Mutating a minibinder against a Klebsiella fimbrial protein

The target is a fimbrial protein from Klebsiella pneumoniae.

Target sequence: MNYRTTSCNISTPHSQVTLNRIDKSKLMSLSRGAQTPAEKKIVMNIDCPTSSIGNTVTYWFNPIGGVSTSGDGIVDNMISGATAANNVGIFFKLAGSPVIFYDMDKYNYKITNSSMLSNTISMTADYYRASDNNSDVTLGNVKAMLEVVIQED

Starting binder: DDAEEALEAFLERRRAQGLSEEDRERIMELFRRNDDDDDDQPLMFYDPNDNEYFFILLVTADSLEPEDQ

Predicted starting complex, target first:
């Protein structure tokens, strides 16, 4: 099901993305923030009518529940308790670079011709371990929620 | 609890911008899911006042150790 603006139409195949399981030993063996074998792509398509030529599309990302102080693109695990992973969060990247959150000026493009009416925004989500200390990282469930906002003009 | 408070604060902000109670419940239900099925419907919303479109993306992970070989 696609939602419509008065101008652009935006679609994504998923409201939920589930990362594959990863061994703790594998996660600890990788550098913090390095791509894991569990990384998943998240694709958004923005399709605009010809009347949108001349307009600017702006998009930004707002984690629900706050961001990690560990660095750009990192969202802490939203859940806590006996089943929740500790010191394991989600690392979001946009075109290979850590997502800059809460920045309404960072990501935009001006539609200057008909070839720019369709655009694909490609993100990845992956595990992030917040500690180098093996005993600090515990296995369990992880949840991260991200509001994605897209504005024309 | 802190996560639910943050989610409620987000939902209250979007309610002031026109988010319906039905859509609020859909977002709360998405957060509370404990299965690892991919979703079959996006949660997407449009605010005509600012010509804004937003959606909620939930990323879940089960970092439990794999089954024994």
């Amino acid at each position: 099901m696609n939602y419509r603006t008065t101008s652009c139409n935006i679609s994504t195949p998923h409201s939920q993305v589930t990362l594959n399981r990863i061994d703790k030993s594998k996660l600890m063996s990788l550098s913090r923030g390095a791509q894991t074998p569990a990384e998943k792509k998240i694709v958004m398509n923005i399709d605009c009518p010809t009347s949108s030529i001349g307009n600017t599309v702006t998009y930004w990302f707002n984690p629900i529940g706050g961001v990690s102080t560990s660095g750009d693109g990192i969202v802490d695990n939203m859940i806590s308790g006996a089943t929740a992973a500790n010191n394991v969060g989600i690392f979001f990247k946009l075109a290979g670079s850590p997502v800059i959150f809460y920045d309404m000026d960072k990501y935009n493009y001006k539609i200057t011709n008909s070839s720019m009416l369709s655009n694909t925004i490609s993100m990845t989500a992956d595990y992030y371990r917040a500690s180098d200390n093996n005993s600090d990282v515990t296995l369990g469930n992880v949840k991260a929620m991200l509001e994605v906002v897209i504005q024309e003009d | 609890d802190d996560a639910e408070e943050a989610l409620e604060a987000f939902l209250e902000r979007r309610r002031a911008q026109g988010l319906s109670e039905e859509d609020r419940e859909r977002i709360m239900e998405l957060f509370r899911r404990n299965d690892d099925d991919d979703d079959d419907q996006p949660l997407m919303f449009y605010d005509p006042n600012d010509n804004e479109y937003f959606f909620i993306l939930l990323v879940t992970a089960d970092s439990l150790e794999p089954e024994d070989q």

All structures and binding effects here are predictions rather than measurements, and they may be mistaken.

1. We begin with L7M/Y46A/L64I, which scores about level with the starting binder, our first reference. Binder M7 keeps the leucine's contacts with target I64 and M145 and adds M78, while the binder's new I64 settles against target L139. Removing the binder's Y46 ring gives up packing on target T5 and T6 and a hydrogen bond to T6. Gains and losses may cancel, and we keep the starting sequence.

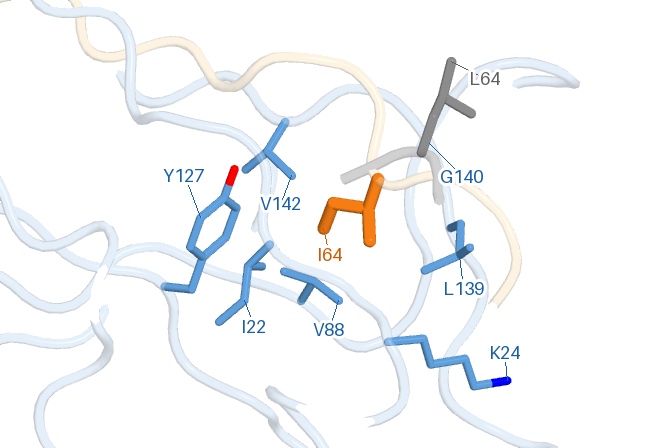
Binder mutation L64I near target Y127, L139 and G140, with the old side chain gray, the new one orange and target residues blue. Only one of the repeated predictions is pictured each time, with dashes for its possible hydrogen bonds; the discussion ignores those that don't recur across predictions.

2. L30K/A61Q also makes no real difference to the score. Binder L30 rests on target M145, whereas the lysine only grazes S15. Binder Q61 keeps the backbone pairing with target V142 and the contact with Y127, but no longer packs against V142. Both polar replacements seem tolerated, and neither is kept.

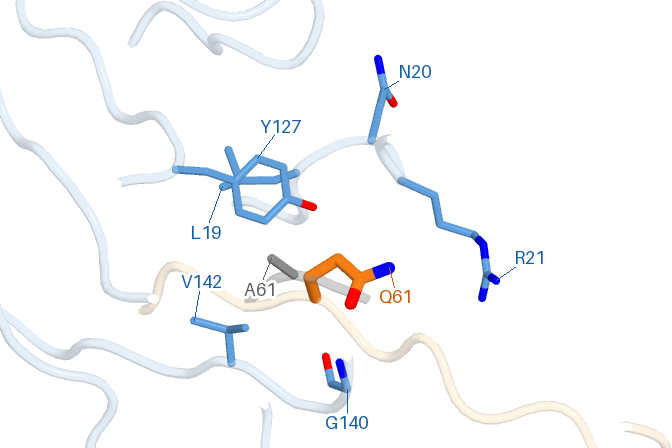
A61Q in the binder, beside target L19, Y127 and V142.

3. With P42G/T60V/E65F, the score falls below the reference. The variant has no reliable predicted pose, so we can only reason from the old contacts. Binder P42 lies against target T12, T60 hydrogen-bonds to target T18, and E65 touches target L139. Glycine would loosen the loop and valine lacks threonine's hydroxyl, but we cannot tell which mutation matters.

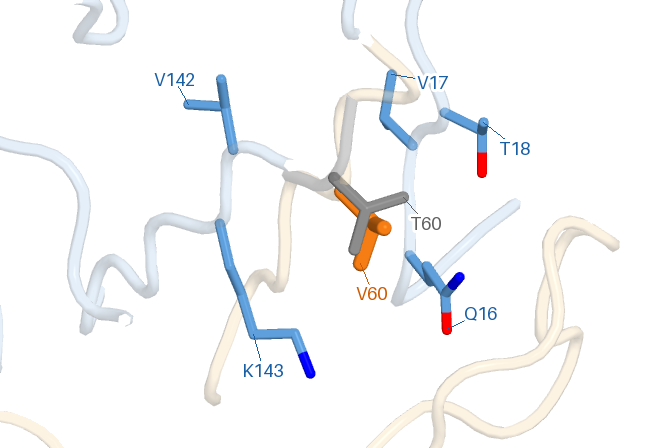
The binder's T60V site, with target Q16, V17 and T18.

4. Next comes F31L/E52H/V59I, which scores below the reference and cannot be placed with confidence. All three sites are well engaged in the reference: binder F31 covers target M78, I79 and M145, E52 lies on target W60, V149 and Q151, and V59 sits among target L19, I90, F92 and A125. A disturbance at any of them could account for the drop.

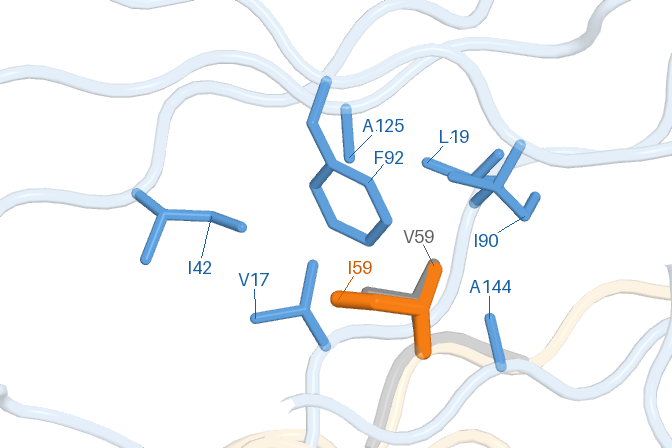
Binder V59I among target L19, I90, F92 and A125.

5. D39N/L57S/V59H lands far below the reference, again without a dependable pose. Binder D39 only brushes target P13 and H14. Binder L57 and V59, however, belong to the second strand, which pairs with the target's backbone and points these side chains into a hydrophobic groove, L57 against target I42. Putting polar groups there is the likeliest cause of the loss.

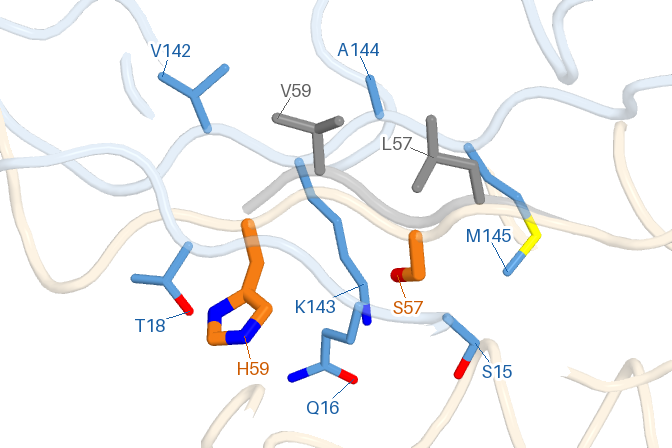
Binder V59H and L57S, with target S15, Q16, A144 and M145 nearby.

6. For M44V/D62N, the score is essentially unchanged. Binder residue 44 makes only glancing contact with target I10, as either methionine or valine. Binder residue 62 stays loosely beside target R21, G140 and N141 after losing its charge. Little is made or broken at either site, and the reference stands.

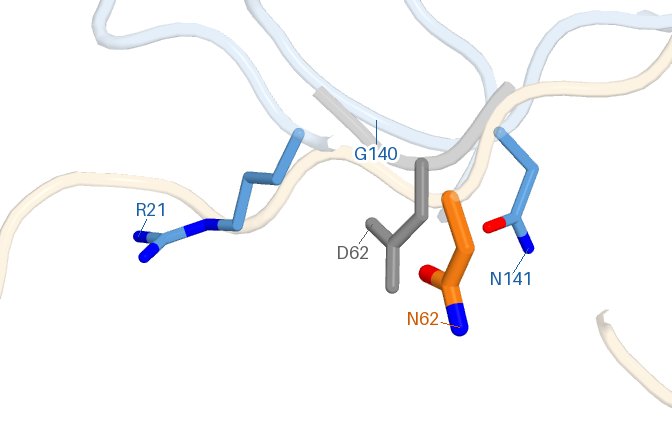
D62N in the binder, next to target R21, G140 and N141.

7. Now take A6I/F55A/L57F, which scores far above the reference. Previously, binder F55 covered target T12, M44 and V148, while L57 covered target I42. Now F57 reaches all four, and A55 keeps just its backbone pairing with target V148. It looks as though the alanine makes room for a ring anchored two positions along the strand. Binder I6 only skims target I64 and G65, and the salt bridge from binder R13 to target E147 disappears. The repacked groove is the plausible source of the gain, though no mutation is tested alone. We carry all three forward in the new reference.

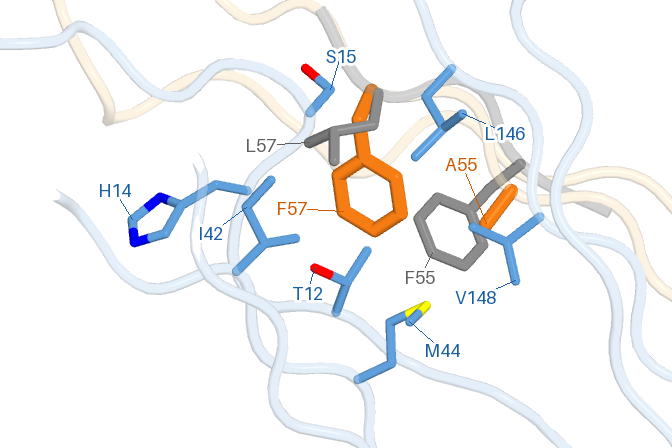
Binder L57F and F55A against target T12, I42, M44 and V148.

8. Q41E/E52P/V59I drops far below this reference. Binder E41 loses the backbone hydrogen bond to target S15, and P52 abandons the contacts with target W60, V149 and Q151. The neighbors suffer too, as binder D50 lets go of target Q151 and Y53 of target I10. Proline has no backbone NH and fits poorly in strands, so it may unsettle this end of the pairing. Binder I59 stays in its pocket, gaining target V17 and I42 but losing L19 and A125.

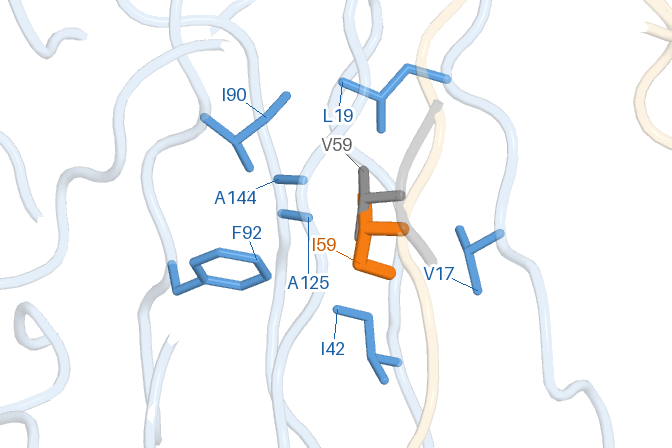
The V59I mutation in the binder, surrounded by target V17, I42, I90 and F92.

9. Pairing two mutations we have already met, M44V/V59I scores above the reference. Binder I59 retains all of valine's contacts, with target L19, I90, F92 and A125, and adds V17 and I42. Binder V44 keeps target I10 but gives up S11. One extra carbon on a branched side chain plausibly fills the pocket better, although the two mutations share the credit. The earlier losses with V59I may therefore have come from its companions. This variant becomes the reference.

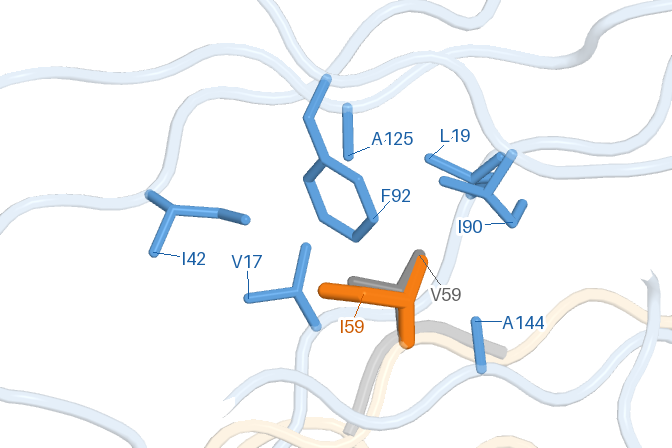
Binder V59I with target V17, L19, I42, I90, F92 and A125.

10. L58N/S63F comes in below the reference. Binder N58 keeps the leucine's contacts and adds hydrogen bonds to target Q16 and K143. Binder F63 spreads well beyond the serine's contact with target L139, reaching I22, K24, L27, V88 and Y127, among others. Meanwhile, binder D37 and Q41 lose backbone hydrogen bonds to target Q16 and S15, and I59 loses target V17. Those shifts may offset the additions, and a larger contact area evidently does not guarantee stronger predicted binding.

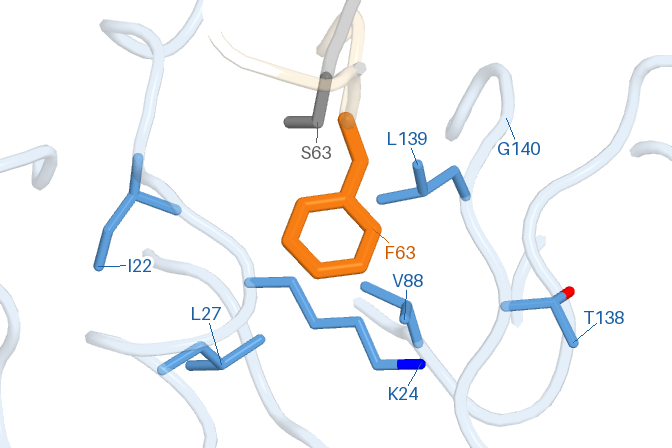
S63F in the binder, alongside target I22, K24, L27 and L139.

11. When we try P48E/P66W, the score sinks far below the reference. Neither binder position holds a steady contact with the target, before or after. Elsewhere, binder N51 loses its hydrogen bond to target S7 and a few new contacts appear, which hardly explains such a fall. The prolines may help shape the binder's loops, but that is conjecture.

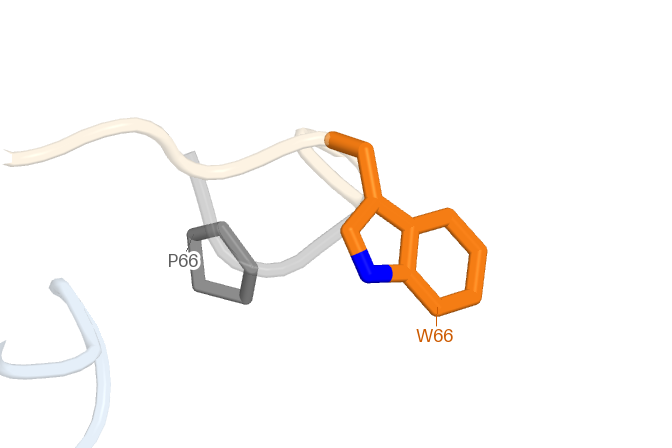
Binder P66W, with the old binder laid onto the new pose and no target residue close enough to draw.

12. D36E/A61F/E65Q yields a score far below the reference and no trustworthy pose. Binder D36 and E65 are marginal contacts, and their replacements are conservative. Binder A61, by contrast, nestles against target L19, Y127 and V142. A rigid ring may be too bulky there, even though the more flexible glutamine was tolerated in an earlier background.

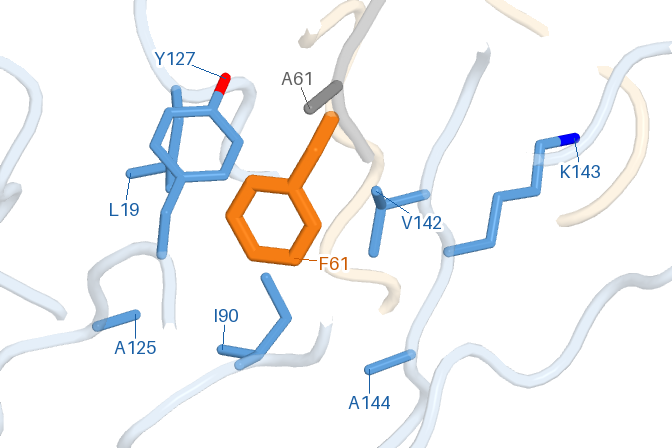
The binder's A61F site, facing target L19, Y127 and V142.

13. L43E/Y46D likewise scores far below the reference, with its placement left uncertain. Binder L43 and Y46 make only faint contact with target S15 and S7, so lost interface packing is a poor explanation. Two more negative charges, close to an aspartate-rich loop, might instead destabilize the binder's own fold.

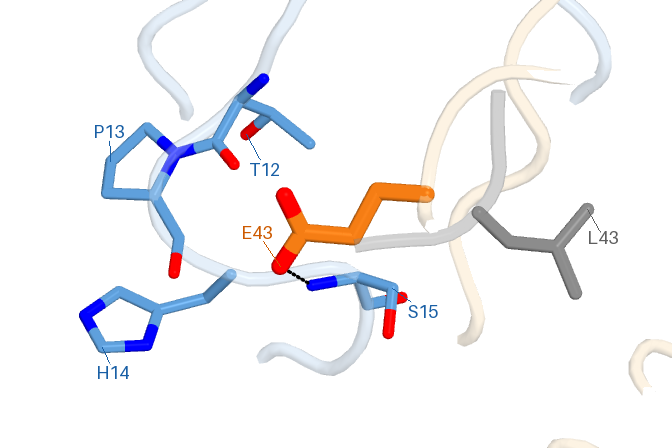
Binder L43E near target T12, P13, H14 and S15.

14. With D36N/P48L/E65D, we again end up far below the reference. Binder N36 gains packing on target T18, L48 stays clear of the target, and D65 remains marginal beside target L139. Hydrogen bonds from binder D37, D50 and N51 to target Q16, Q151 and S7 vanish, while other contacts form. This is the second large loss involving binder P48, which hints at a structural role without isolating it.

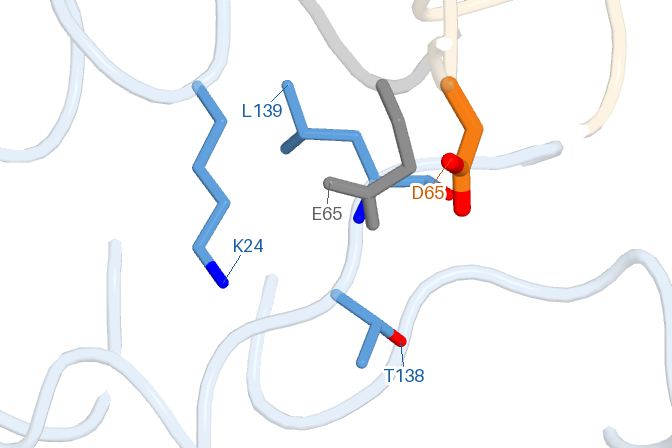
E65D in the binder, beside target K24, T138 and L139.

15. D2R/D62N roughly ties with the reference. Binder position 2 has no lasting target contact with either charge. Binder D62 forms a salt bridge with target R21 in the current reference, and asparagine gives that up at no apparent cost. The bridge seems dispensable, though the variant offers no reason to switch.

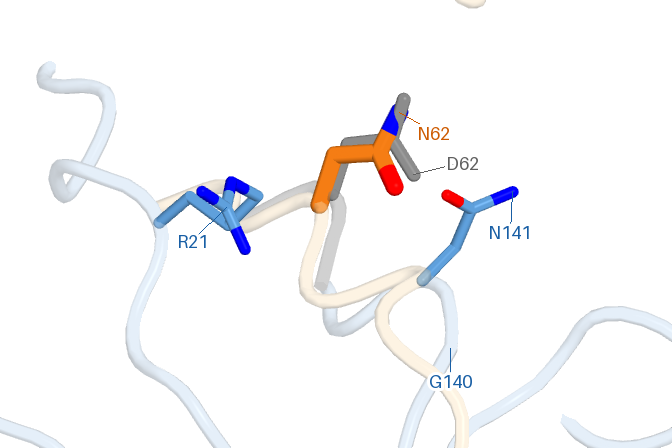
The D62N mutation in the binder, with target R21, G140 and N141.

16. N51G/E52R leaves the score about where it is, so the reference stays. Binder G51 loses the hydrogen bonds to target S7 and E152, and D50 loses its bond to target Q151. Binder R52 lies across target W60, V149 and Q151 as the glutamate did, and adds a hydrogen bond to Q151. Since reversing the charge is tolerated, a long side chain covering this surface may matter more than its sign.

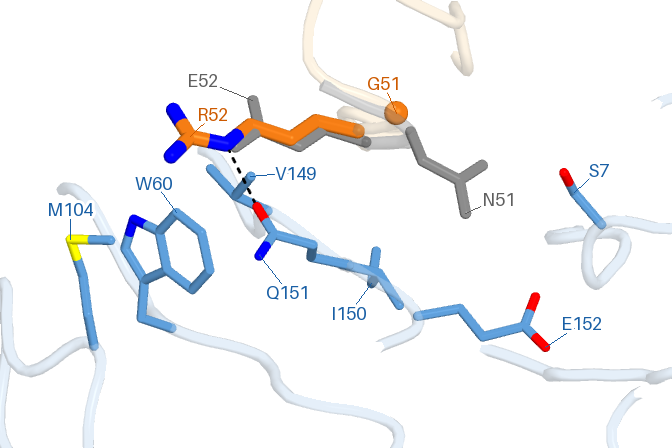
Binder E52R and N51G, with target S7, W60, V149, Q151 and E152.

17. F54I/D62E scores far below the reference. Binder I54 still packs on target E147 and V149, while E62 touches target R21 without forming the salt bridge. That bridge, and the bond from binder N51 to target S7 that also goes, have each been lost before with no penalty. Suspicion therefore falls on removing the F54 ring, although the contacts do not explain the size of the drop.

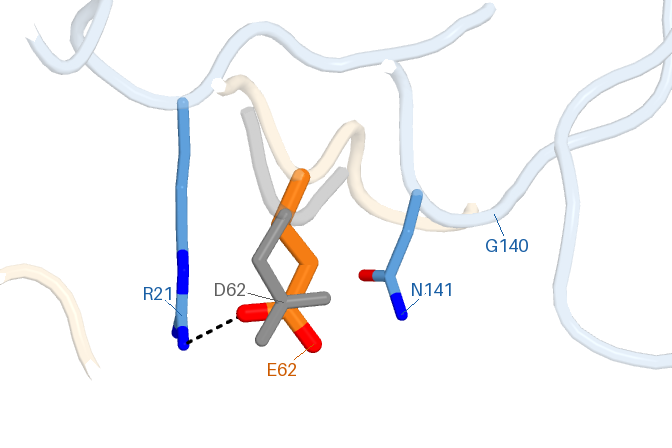
Binder D62E by target R21, G140 and N141.

18. For L7Y/I59L, the score is far below the reference, and no convincing pose emerges. Binder L7 normally rests on target I64 and M145, where methionine was tolerated but tyrosine may be too large. At binder position 59, leucine has the same volume as isoleucine but branches farther from the backbone, which may suit both the strand and the pocket less well. Either mutation could be responsible.

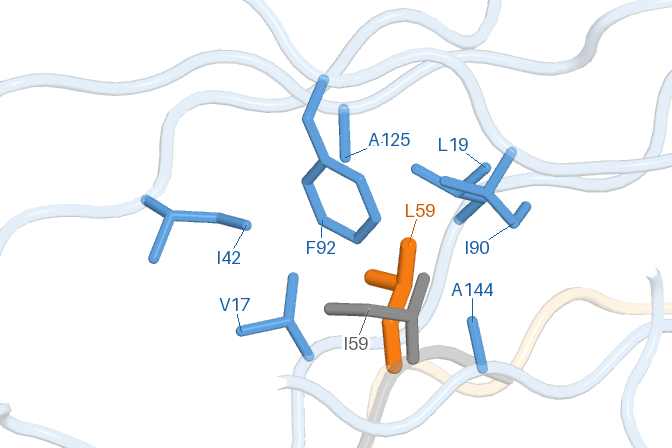
I59L in the binder, among target V17, L19, I42, I90 and F92.

19. D1Q/R33W/I59Q falls far below the reference, also without a reliable pose. Binder D1 has no steady target contact to lose. Tryptophan would probably forfeit the hydrogen bond from binder R33 to target Q16, and Q59 would put a polar amide in the hydrophobic pocket around target I90 and F92. That echoes the variant with histidine at 59, though both carry other mutations.

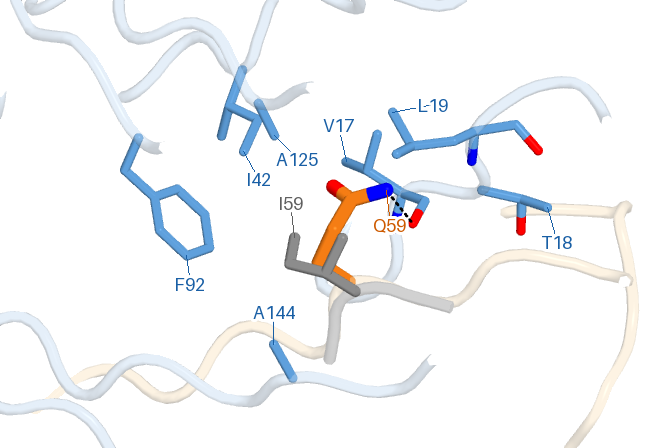
Binder I59Q with target V17, L19, I42, F92 and A125.

The best design overall is variant 9, which carries A6I/M44V/F55A/L57F/V59I. It scores far above the starting binder, and its interface is predicted with confidence.

Final binder: DDAEEILEAFLERRRAQGLSEEDRERIMELFRRNDDDDDDQPLVFYDPNDNEYFAIFLITADSLEPEDQ

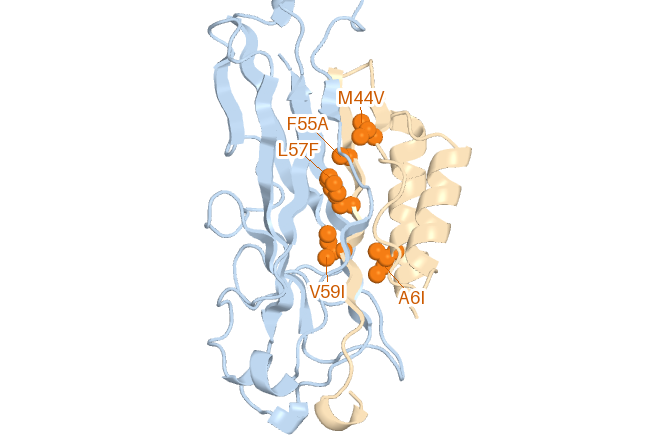
The final complex, with the target pale blue, the binder pale orange and side chains that differ from the start as orange spheres.

So what does this target want? The predictions favor a binder strand that pairs its backbone with target residues 140 to 150 on one side and 15 to 19 on the other, filling the groove between them with hydrophobic side chains. They favor phenylalanine at binder 57, together with alanine at 55, to cover target T12, I42, M44 and V148. At binder 59 they favor a side chain branched next to the backbone, with isoleucine giving the fullest contact around target I90 and F92. Alanine at binder 61 fits against target Y127 and V142.

Around that strand, the preferred models keep binder L7 and F31 on target M145, F54 on target E147 and V149, and a long side chain at 52 on target W60. Binder R14 forms a salt bridge with target E147, and R33 and T60 hydrogen-bond to target Q16. The charges at binder 2, 52 and 62 appear negotiable.

The predictions argue against polar residues at binder 57 and 59, leucine at 59, proline at 52, a ring at 61, acidic residues at 43 and 46, and replacing P48 or F54. Each of those warnings comes from variants with several mutations, so it applies most firmly to the combinations tried.